Side-chain swaps in a minibinder for peptidyl-prolyl cis-trans isomerase

The target, peptidyl-prolyl cis-trans isomerase: MADARYAVLHTSAGPIRLELFGNHAPKTVRNFVELAEGTREGATDPRTGAPIKGPYYDGTPFHRVIDGFMIQTGDPTGTGRGGPGYTFADEIHPELVFDKPYLLAMANAGPGTNGSQFFITTAPTSWLNRKHTIFGVVADAESQKIVDSISSTATDPMDRPLEPLVIERIEIER

The starting minibinder: MTLEEELEELEEEGLIKFFPVKTKKNYLIPVQFKDEMMPDVYYVNGKYSSKSEEEILEEIKEKAKKS

Predicted complex (target, then binder):
């Protein structure tokens, strides 16, 4: 997995190409890639409690989007409480801070609680510095437009898109 | 009491953590609720502001009871 360089989220709103920071966050990138390809040993499907049977993220919604902040996904249940049945440590790199938009980072419930949920920022979010592993960045302006379109979709009071937006599949580019 | 003073009380009770951010264009308050994976962000003024401070405080209090 050290040679995974990009991931393309093929979403219902269009493709988002992400550059992965395998040197700065190697364990996090490996987790993401293996979940995306369905090869993560020990991963469980939070919808069933059974071992995963294929790509973990396929069909996963963007369950929480906040215009001016970030778009969040990576929970196949769509509840915001689902994960792969394990957690792992943060990979906080001192050179990576939330000083620009379009960073790719892990959601968590406190230190060392990374699972499968991740988010892409749409603004600088410095209050998240050293609290979330940054493991990538949106690779091009076309992908940034797709991220922005997801971020600005109409939502309910719980920040859930009124029209579902989903990851249809993830393509890993080596 | 100001919005931030009210939020300080909730923080001292252990119900939330909050991180006010003031820039030239925006005043926003990220609020981390217990057991949430990401903070909520409340815009007090600026481009995305749509609610009064009283409305923001009531929403935070209501959500803190449910956490």
């Amino acid at each position: 997995m050290a040679d995974a360089r990009y991931a393309v989220l093929h979403t219902s709103a269009g493709p988002i190409r992400l550059e992965l920071f395998g040197n700065h966050a190697p364990k996090t990138v490996r987790n993401f890639v293996e979940l995306a390809e369905g090869t993560r040993e020990g991963a469980t499907d939070p919808r069933t409690g059974a071992p995963i049977k294929g790509p973990y993220y396929d069909g996963t919604p963007f369950h929480r989007v906040i215009d001016g902040f970030m778009i969040q996904t990576g929970d196949p249940t769509g509840t915001g409480r689902g994960g792969p049945g394990y957690t792992f440590a943060d990979e906080i790199h001192p050179e990576l801070v939330f000083d620009k938009p379009y960073l790719l980072a892990m959601a968590n419930a406190g230190p060392g609680t990374n699972g499968s949920q991740f988010f892409i920022t749409t603004a600088p979010t410095s209050w998240l510095n050293r609290k979330h592993t940054i493991f990538g960045v949106v690779a091009d302006a076309e992908s940034q437009k797709i991220v922005d379109s997801i971020s600005s979709t109409a939502t309910d009071p719980m920040d859930r898109p009124l029209e579902p937006l989903v990851i249809e599949r993830i393509e890993i580019e080596r | 009491m100001t919005l931030e003073e009210e939020l300080e009380e909730l923080e001292e009770e252990g119900l939330i953590k909050f991180f006010p951010v003031k820039t030239k264009k925006n005043y926003l308050i990220p609020v981390q609720f217990k057991d949430e994976m990401m903070p909520d962000v409340y815009y007090v003024n600026g481009k995305y502001s749509s609610k009064s401070e009283e409305e923001i405080l009531e929403e935070i209090k209501e959500k803190a009871k449910k956490s």

All structures and binding outcomes described here were predicted by computer, not measured.

Mutant 1. With M38F applied, binding to the target was predicted to fall, and the starting design remained the reference. The binder's loop residue M38 had nestled among target residues F69, M70, Q72, A107 and F119, whereas the mutant could not be placed reliably. This largely nonpolar pocket probably accommodated a flexible methionine more readily than a rigid ring.

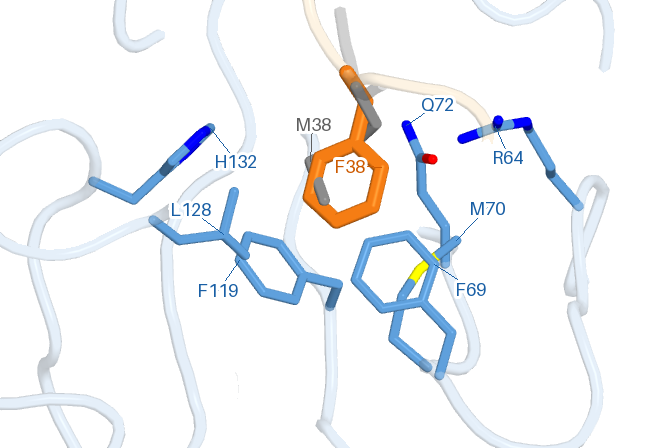
M38F laid onto the earlier pose near target F69, M70, Q72 and F119, with the old side chain gray, the new one orange and target residues blue. Throughout, dashed lines are the polar contacts of just the one model drawn; the text follows the consensus of the predictions, so the two can differ.

Mutant 2. For F19H/N26Q, predicted binding improved, and this mutant became the reference. On the binder's first strand, F19 had only grazed target W127 and K131, while H19 rested against W127. Loop position 26 made no lasting contact in either form. A better fit against the tryptophan ring was the likelier cause, although the swaps were not tested separately.

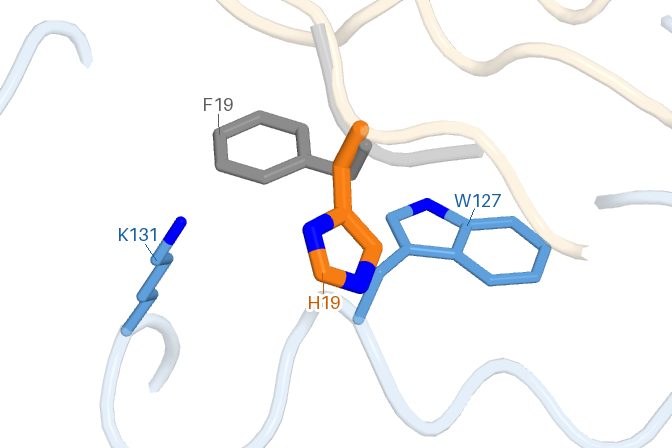
F19H beside target W127 and K131.

Mutant 3. In the computational screen, D35G was predicted to strengthen binding, and it was carried forward. Neither residue at this loop position engaged the target steadily, and binder Y43 lost its hydrogen bond to the backbone of target G68. The contacts did not explain the gain, though glycine may have let the loop bend more comfortably.

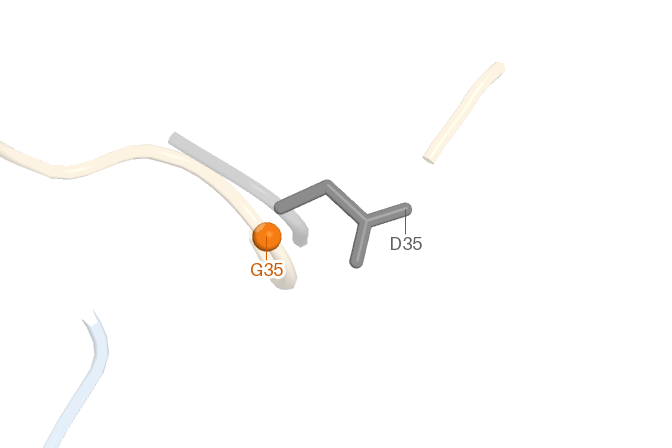
D35G, with no target residue near enough to be drawn.

Mutant 4. With Q32F/M37N applied, predicted binding was greatly reduced, and the pair was set aside. Binder M37 had lain against target A107, N108, A109 and Q117, with a backbone hydrogen bond to N108. In a shifted pose, N37 hydrogen-bonded to target N108 and H132, while F32 on the second strand reached W127 and L128, which Q32 had not. However, binder V21 and L28 left target W127, and the backbone of binder M38 lost a hydrogen bond to target R64. These losses may have outweighed the new contacts.

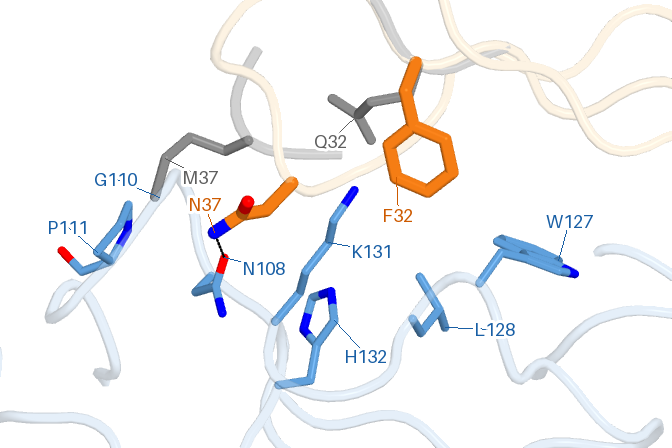
Q32F/M37N near target N108, W127, L128 and H132, with the old binder laid onto the new pose.

Mutant 5. In the case of L28F/E36K/Y48N, modelled binding suffered badly, and the reference stood. Binder position 28, on the second strand, exchanged target W127 for G68. In the binder's loops, position 36 stayed marginal despite its reversed charge, and N48 merely brushed target T155 where Y48 had covered D67 and G68. Lost packing was a plausible cause, but no single swap could be blamed.

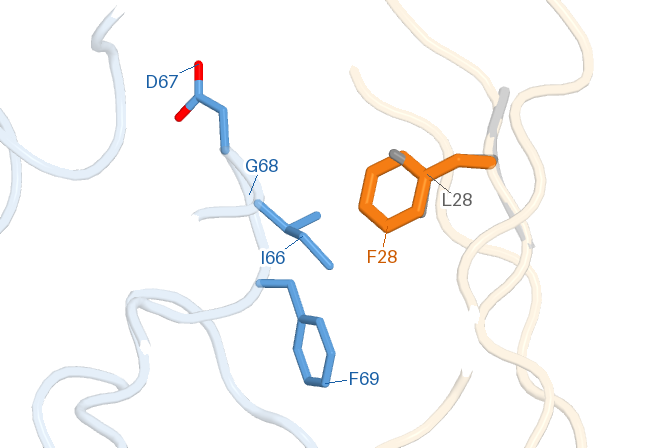
L28F near target I66, D67, G68 and F69, with the old binder laid onto the new pose.

Mutant 6. The screen predicted that L28F/M37N/V44T would weaken binding sharply, so it was not kept. The pose shifted, with F28 meeting target G68 and F69 instead of W127. Of the methionine's target partners, N37 retained only N108, while position 44 on the third strand stayed out of contact. Binder D40 also lost its salt bridge to target R64, and new hydrogen bonds from binder Y43 and Y48 apparently did not compensate.

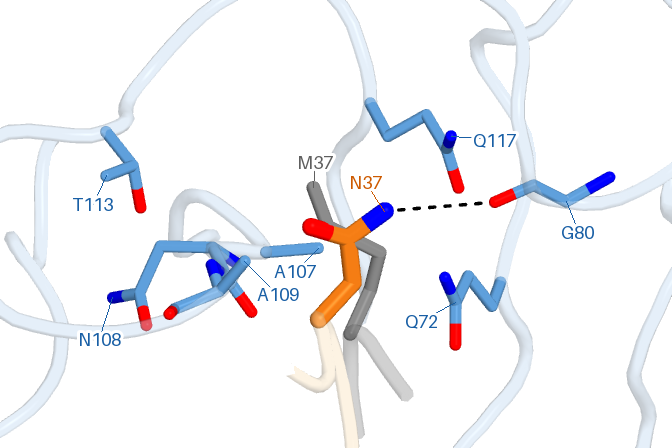
M37N beside target A107, N108, A109 and Q117.

Mutant 7. With Q32F applied alone, computed binding was reduced, and the reference was unchanged. The ring reached target L128 from a position that had made no steady contact, but binder P39 lost its own contact with that leucine. The swap seemed to replace one nonpolar partner with another rather than enlarge the interface.

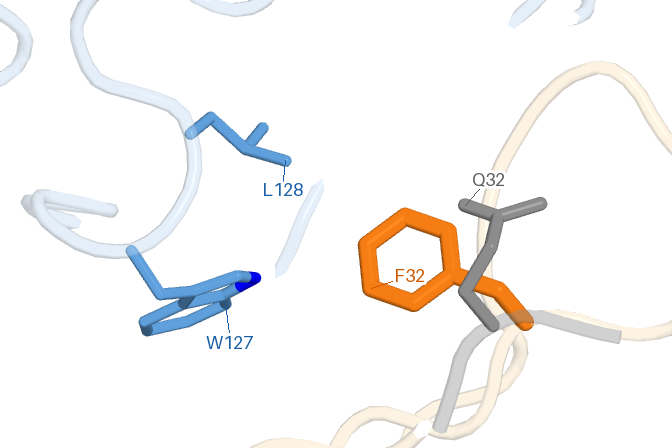
Q32F beside target W127 and L128.

Mutant 8. As for P30E/E36M/P39L, predicted binding suffered severely, and the mutant, which had no dependable pose, was dropped. Binder P30 had leaned on target W127, and E36 had been peripheral. Binder P39 had touched target F69 and L128 while its backbone hydrogen-bonded to R64. Placing a charge beside the tryptophan, or removing prolines that restrained the backbone, could each have done harm.

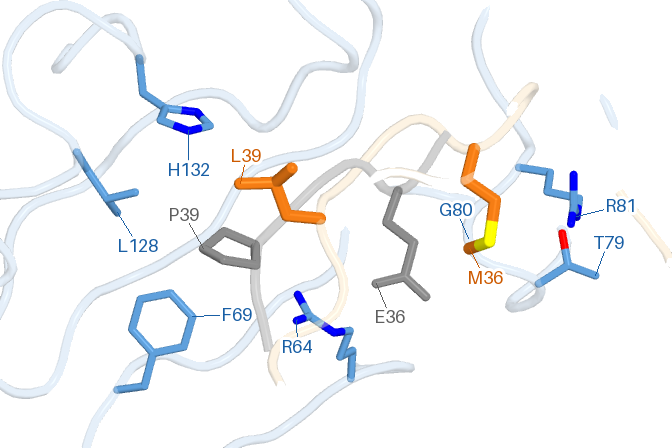
P39L and E36M near target R64, F69, R81 and L128.

Mutant 9. In the screen, L28F/M37N was predicted to weaken binding greatly, and the reference held. The swaps removed the leucine that had met target W127 and the methionine that had lain along target A107 to A109. No convincing bound arrangement emerged, which suggested that the new side chains could not by themselves make up for those supports.

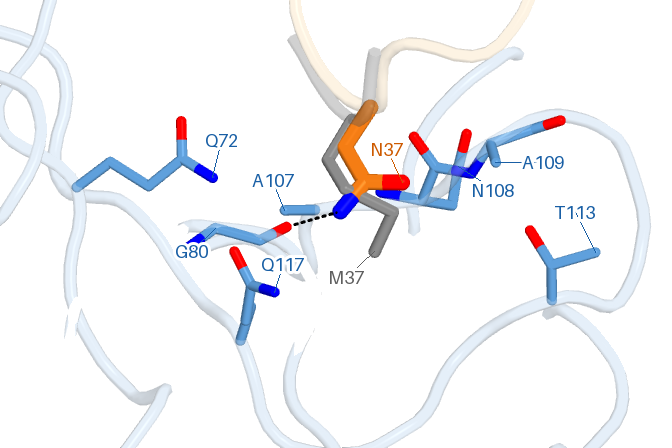
M37N near target Q72, A107, N108 and A109.

Mutant 10. With L28F/Q32F/M37N applied, predicted binding was enhanced, and the triple mutant became the reference. In a shifted pose, F28 lay against target G68 and F69, and F32 covered W127 and L128. N37 traded the methionine's packing for hydrogen bonds to target N108, the K131 backbone and, through its own backbone, H132. Binder V41 also gained target I66, and binder Y43 bonded to target D159. Omitting either phenylalanine had been very costly in mutants 4 and 9, so the rings appeared to cooperate, perhaps with F32 taking over the tryptophan while F28 braced the new pose.

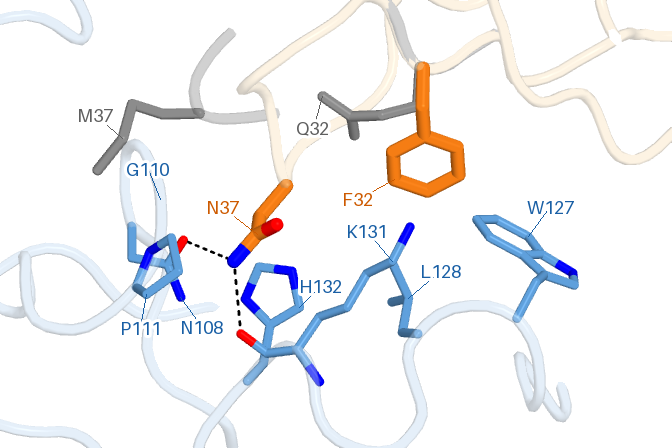
M37N and Q32F near target N108, W127, L128, K131 and H132, with the old binder laid onto the new pose.

Mutant 11. On the matter of V41L, modelled binding suffered heavily, and valine was retained. From the binder's third strand, V41 had fitted against target I66 and F69; with leucine, no reliable complex was found. The site probably had room for a short, beta-branched side chain but not a longer one, however similar in chemistry.

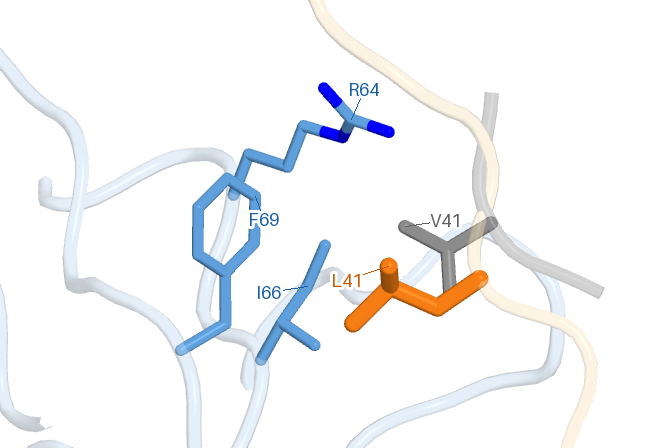
V41L beside target R64, I66 and F69.

Mutant 12. The calculations predicted much weaker binding for P39D, which could not be positioned with confidence and was discarded. The proline had rested on target F69 and offered a backbone hydrogen bond to R64. Aspartate presumably loosened the loop and put a charge against a nonpolar surface, a cost the nearby arginine did not offset.

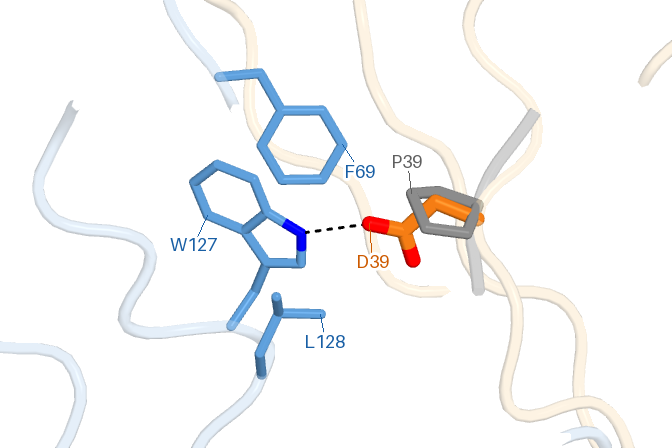
P39D beside target F69, W127 and L128.

Mutant 13. With N37T/Y43F/Y48V applied, binding was expected to be far lower, and none of the swaps was kept. T37 only skimmed the target where asparagine had formed a network of hydrogen bonds. F43 lacked the hydroxyl that had bonded to target D159, and V48 gave up the tyrosine's hold on target T155, D156 and P157. The combined loss of polar contacts probably mattered, though each swap's share was unknown.

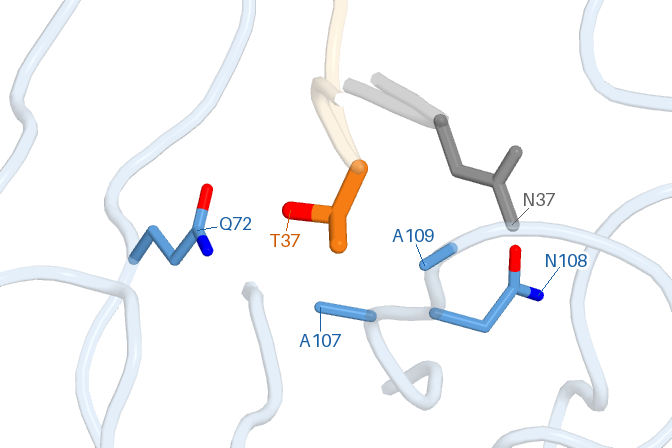
N37T near target Q72, A107, N108 and A109, with the old binder laid onto the new pose.

Mutant 14. For N37A/Y43R, predicted binding deteriorated greatly, leaving the reference in place. Alanine could not reproduce the asparagine's side-chain hydrogen bonds to target N108 and K131. Arginine might in principle have paired with target D159, the tyrosine's former partner, but there was no trustworthy pose to support that idea.

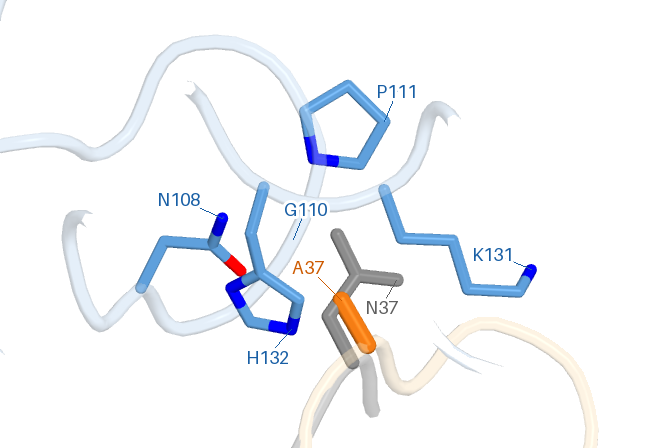
N37A beside target N108, G110, K131 and H132.

Mutant 15. In the screen, P30V/K47R was predicted to weaken binding, and it was not adopted. V30 touched target W127 as proline had. In a binder loop, R47 kept the lysine's hydrogen bond to target T155 and added one to the T153 backbone, but neighbouring binder Y48 lost a bond to T155. That loss or a poorer fit at the tryptophan might have been responsible; the contacts did not settle it.

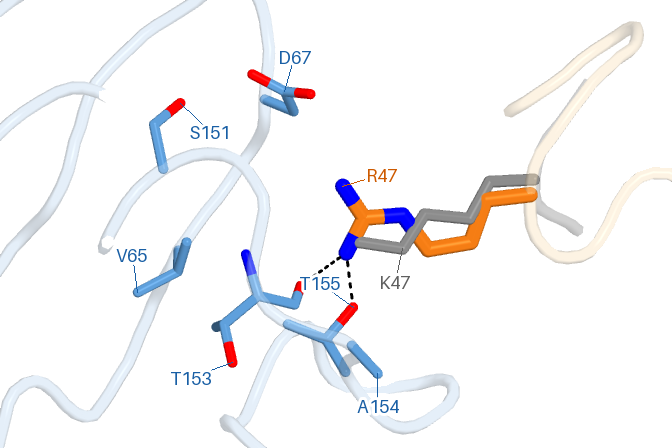
K47R beside target D67, T153 and T155.

Mutant 16. With K17E/Y48N applied, computed binding was enhanced, and both swaps entered the reference. On the first strand, K17 had found no steady partner, whereas E17 formed a salt bridge with target K131. N48 surrendered the tyrosine's broad contact but still hydrogen-bonded to target T155. Binder K47 turned from T155 to a salt bridge with target D67 and a bond to the S152 backbone. Better charge pairing plausibly explained the gain, though neither swap was tested alone.

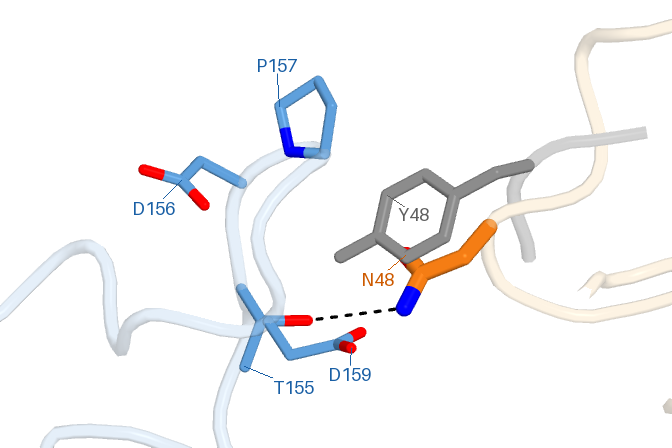
Y48N beside target T155, D156, P157 and D159.

Mutant 17. In the case of P39N, predicted binding suffered greatly, and proline stayed. Asparagine preserved both the backbone bond to target R64 and the contact with F69, so the local contacts gave no explanation. Elsewhere, despite some new contacts, binder F28 lost target G68 and binder M38 lost target F119. The proline's rigidity may have helped to seat those side chains.

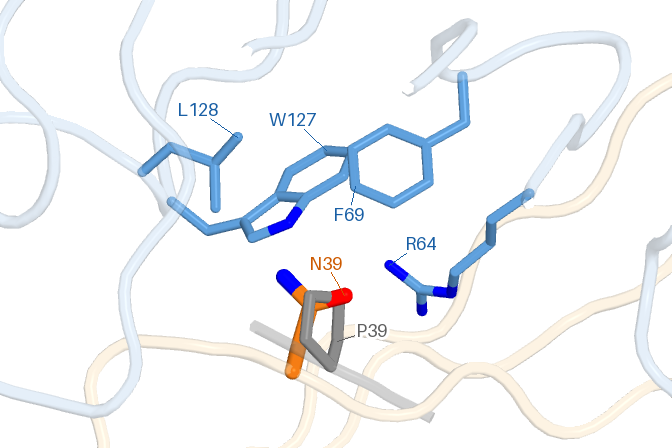
P39N beside target R64, F69, W127 and L128.

Mutant 18. In the screen, E6N was predicted to leave binding about the same, and the reference was retained. Neither side chain at this position in the binder's first helix made lasting contact with the target, which probably explained why removing the charge mattered so little.

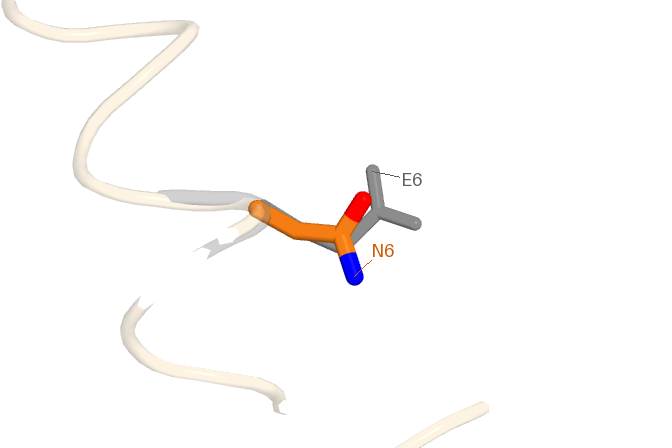
E6N, with no target residue near enough to be drawn.

The best design was mutant 16, which carried K17E/F19H/N26Q/L28F/Q32F/D35G/M37N/Y48N and was predicted to bind far better than the start, through a confidently modelled interface.

Its sequence: MTLEEELEELEEEGLIEFHPVKTKKQYFIPVFFKGENMPDVYYVNGKNSSKSEEEILEEIKEKAKKS

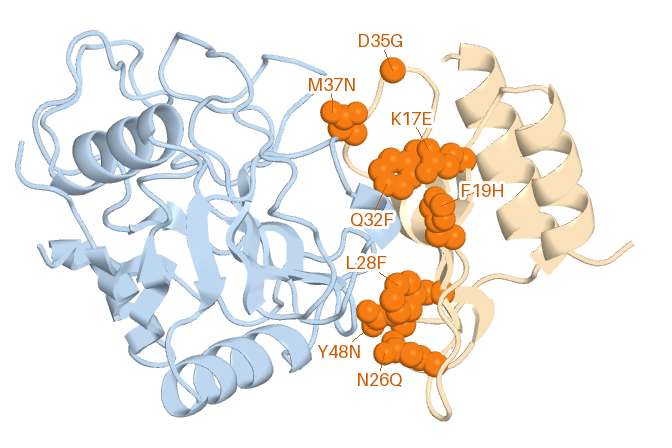
The whole final complex, with the target pale blue, the binder pale orange and the side chains that differ from the start as orange spheres.

The predictions favored a binder that covered the target's nonpolar patches with closely fitted side chains. Binder H19, P30 and F32 gathered around target W127, while binder F28 and a compact V41 covered the surface formed by target I66, G68 and F69. The phenylalanines helped only when introduced together, in a design that also carried N37. In the central loop, the preferred residues were glycine at 35, a hydrogen-bonding asparagine at 37 once both rings were present, a flexible methionine at 38 against target A107, F119 and H132, and proline at 39 with its backbone bonded to target R64.

Around this core, the predictions favored complementary polar groups: binder E17 for target K131, binder K47 for target D67, binder Y43 for target D159, and binder N48 for target T155. They disfavored extra bulk at positions 38 and 41, every tested replacement of P39, and combinations that stripped the hydrogen bonds from N37 and Y43.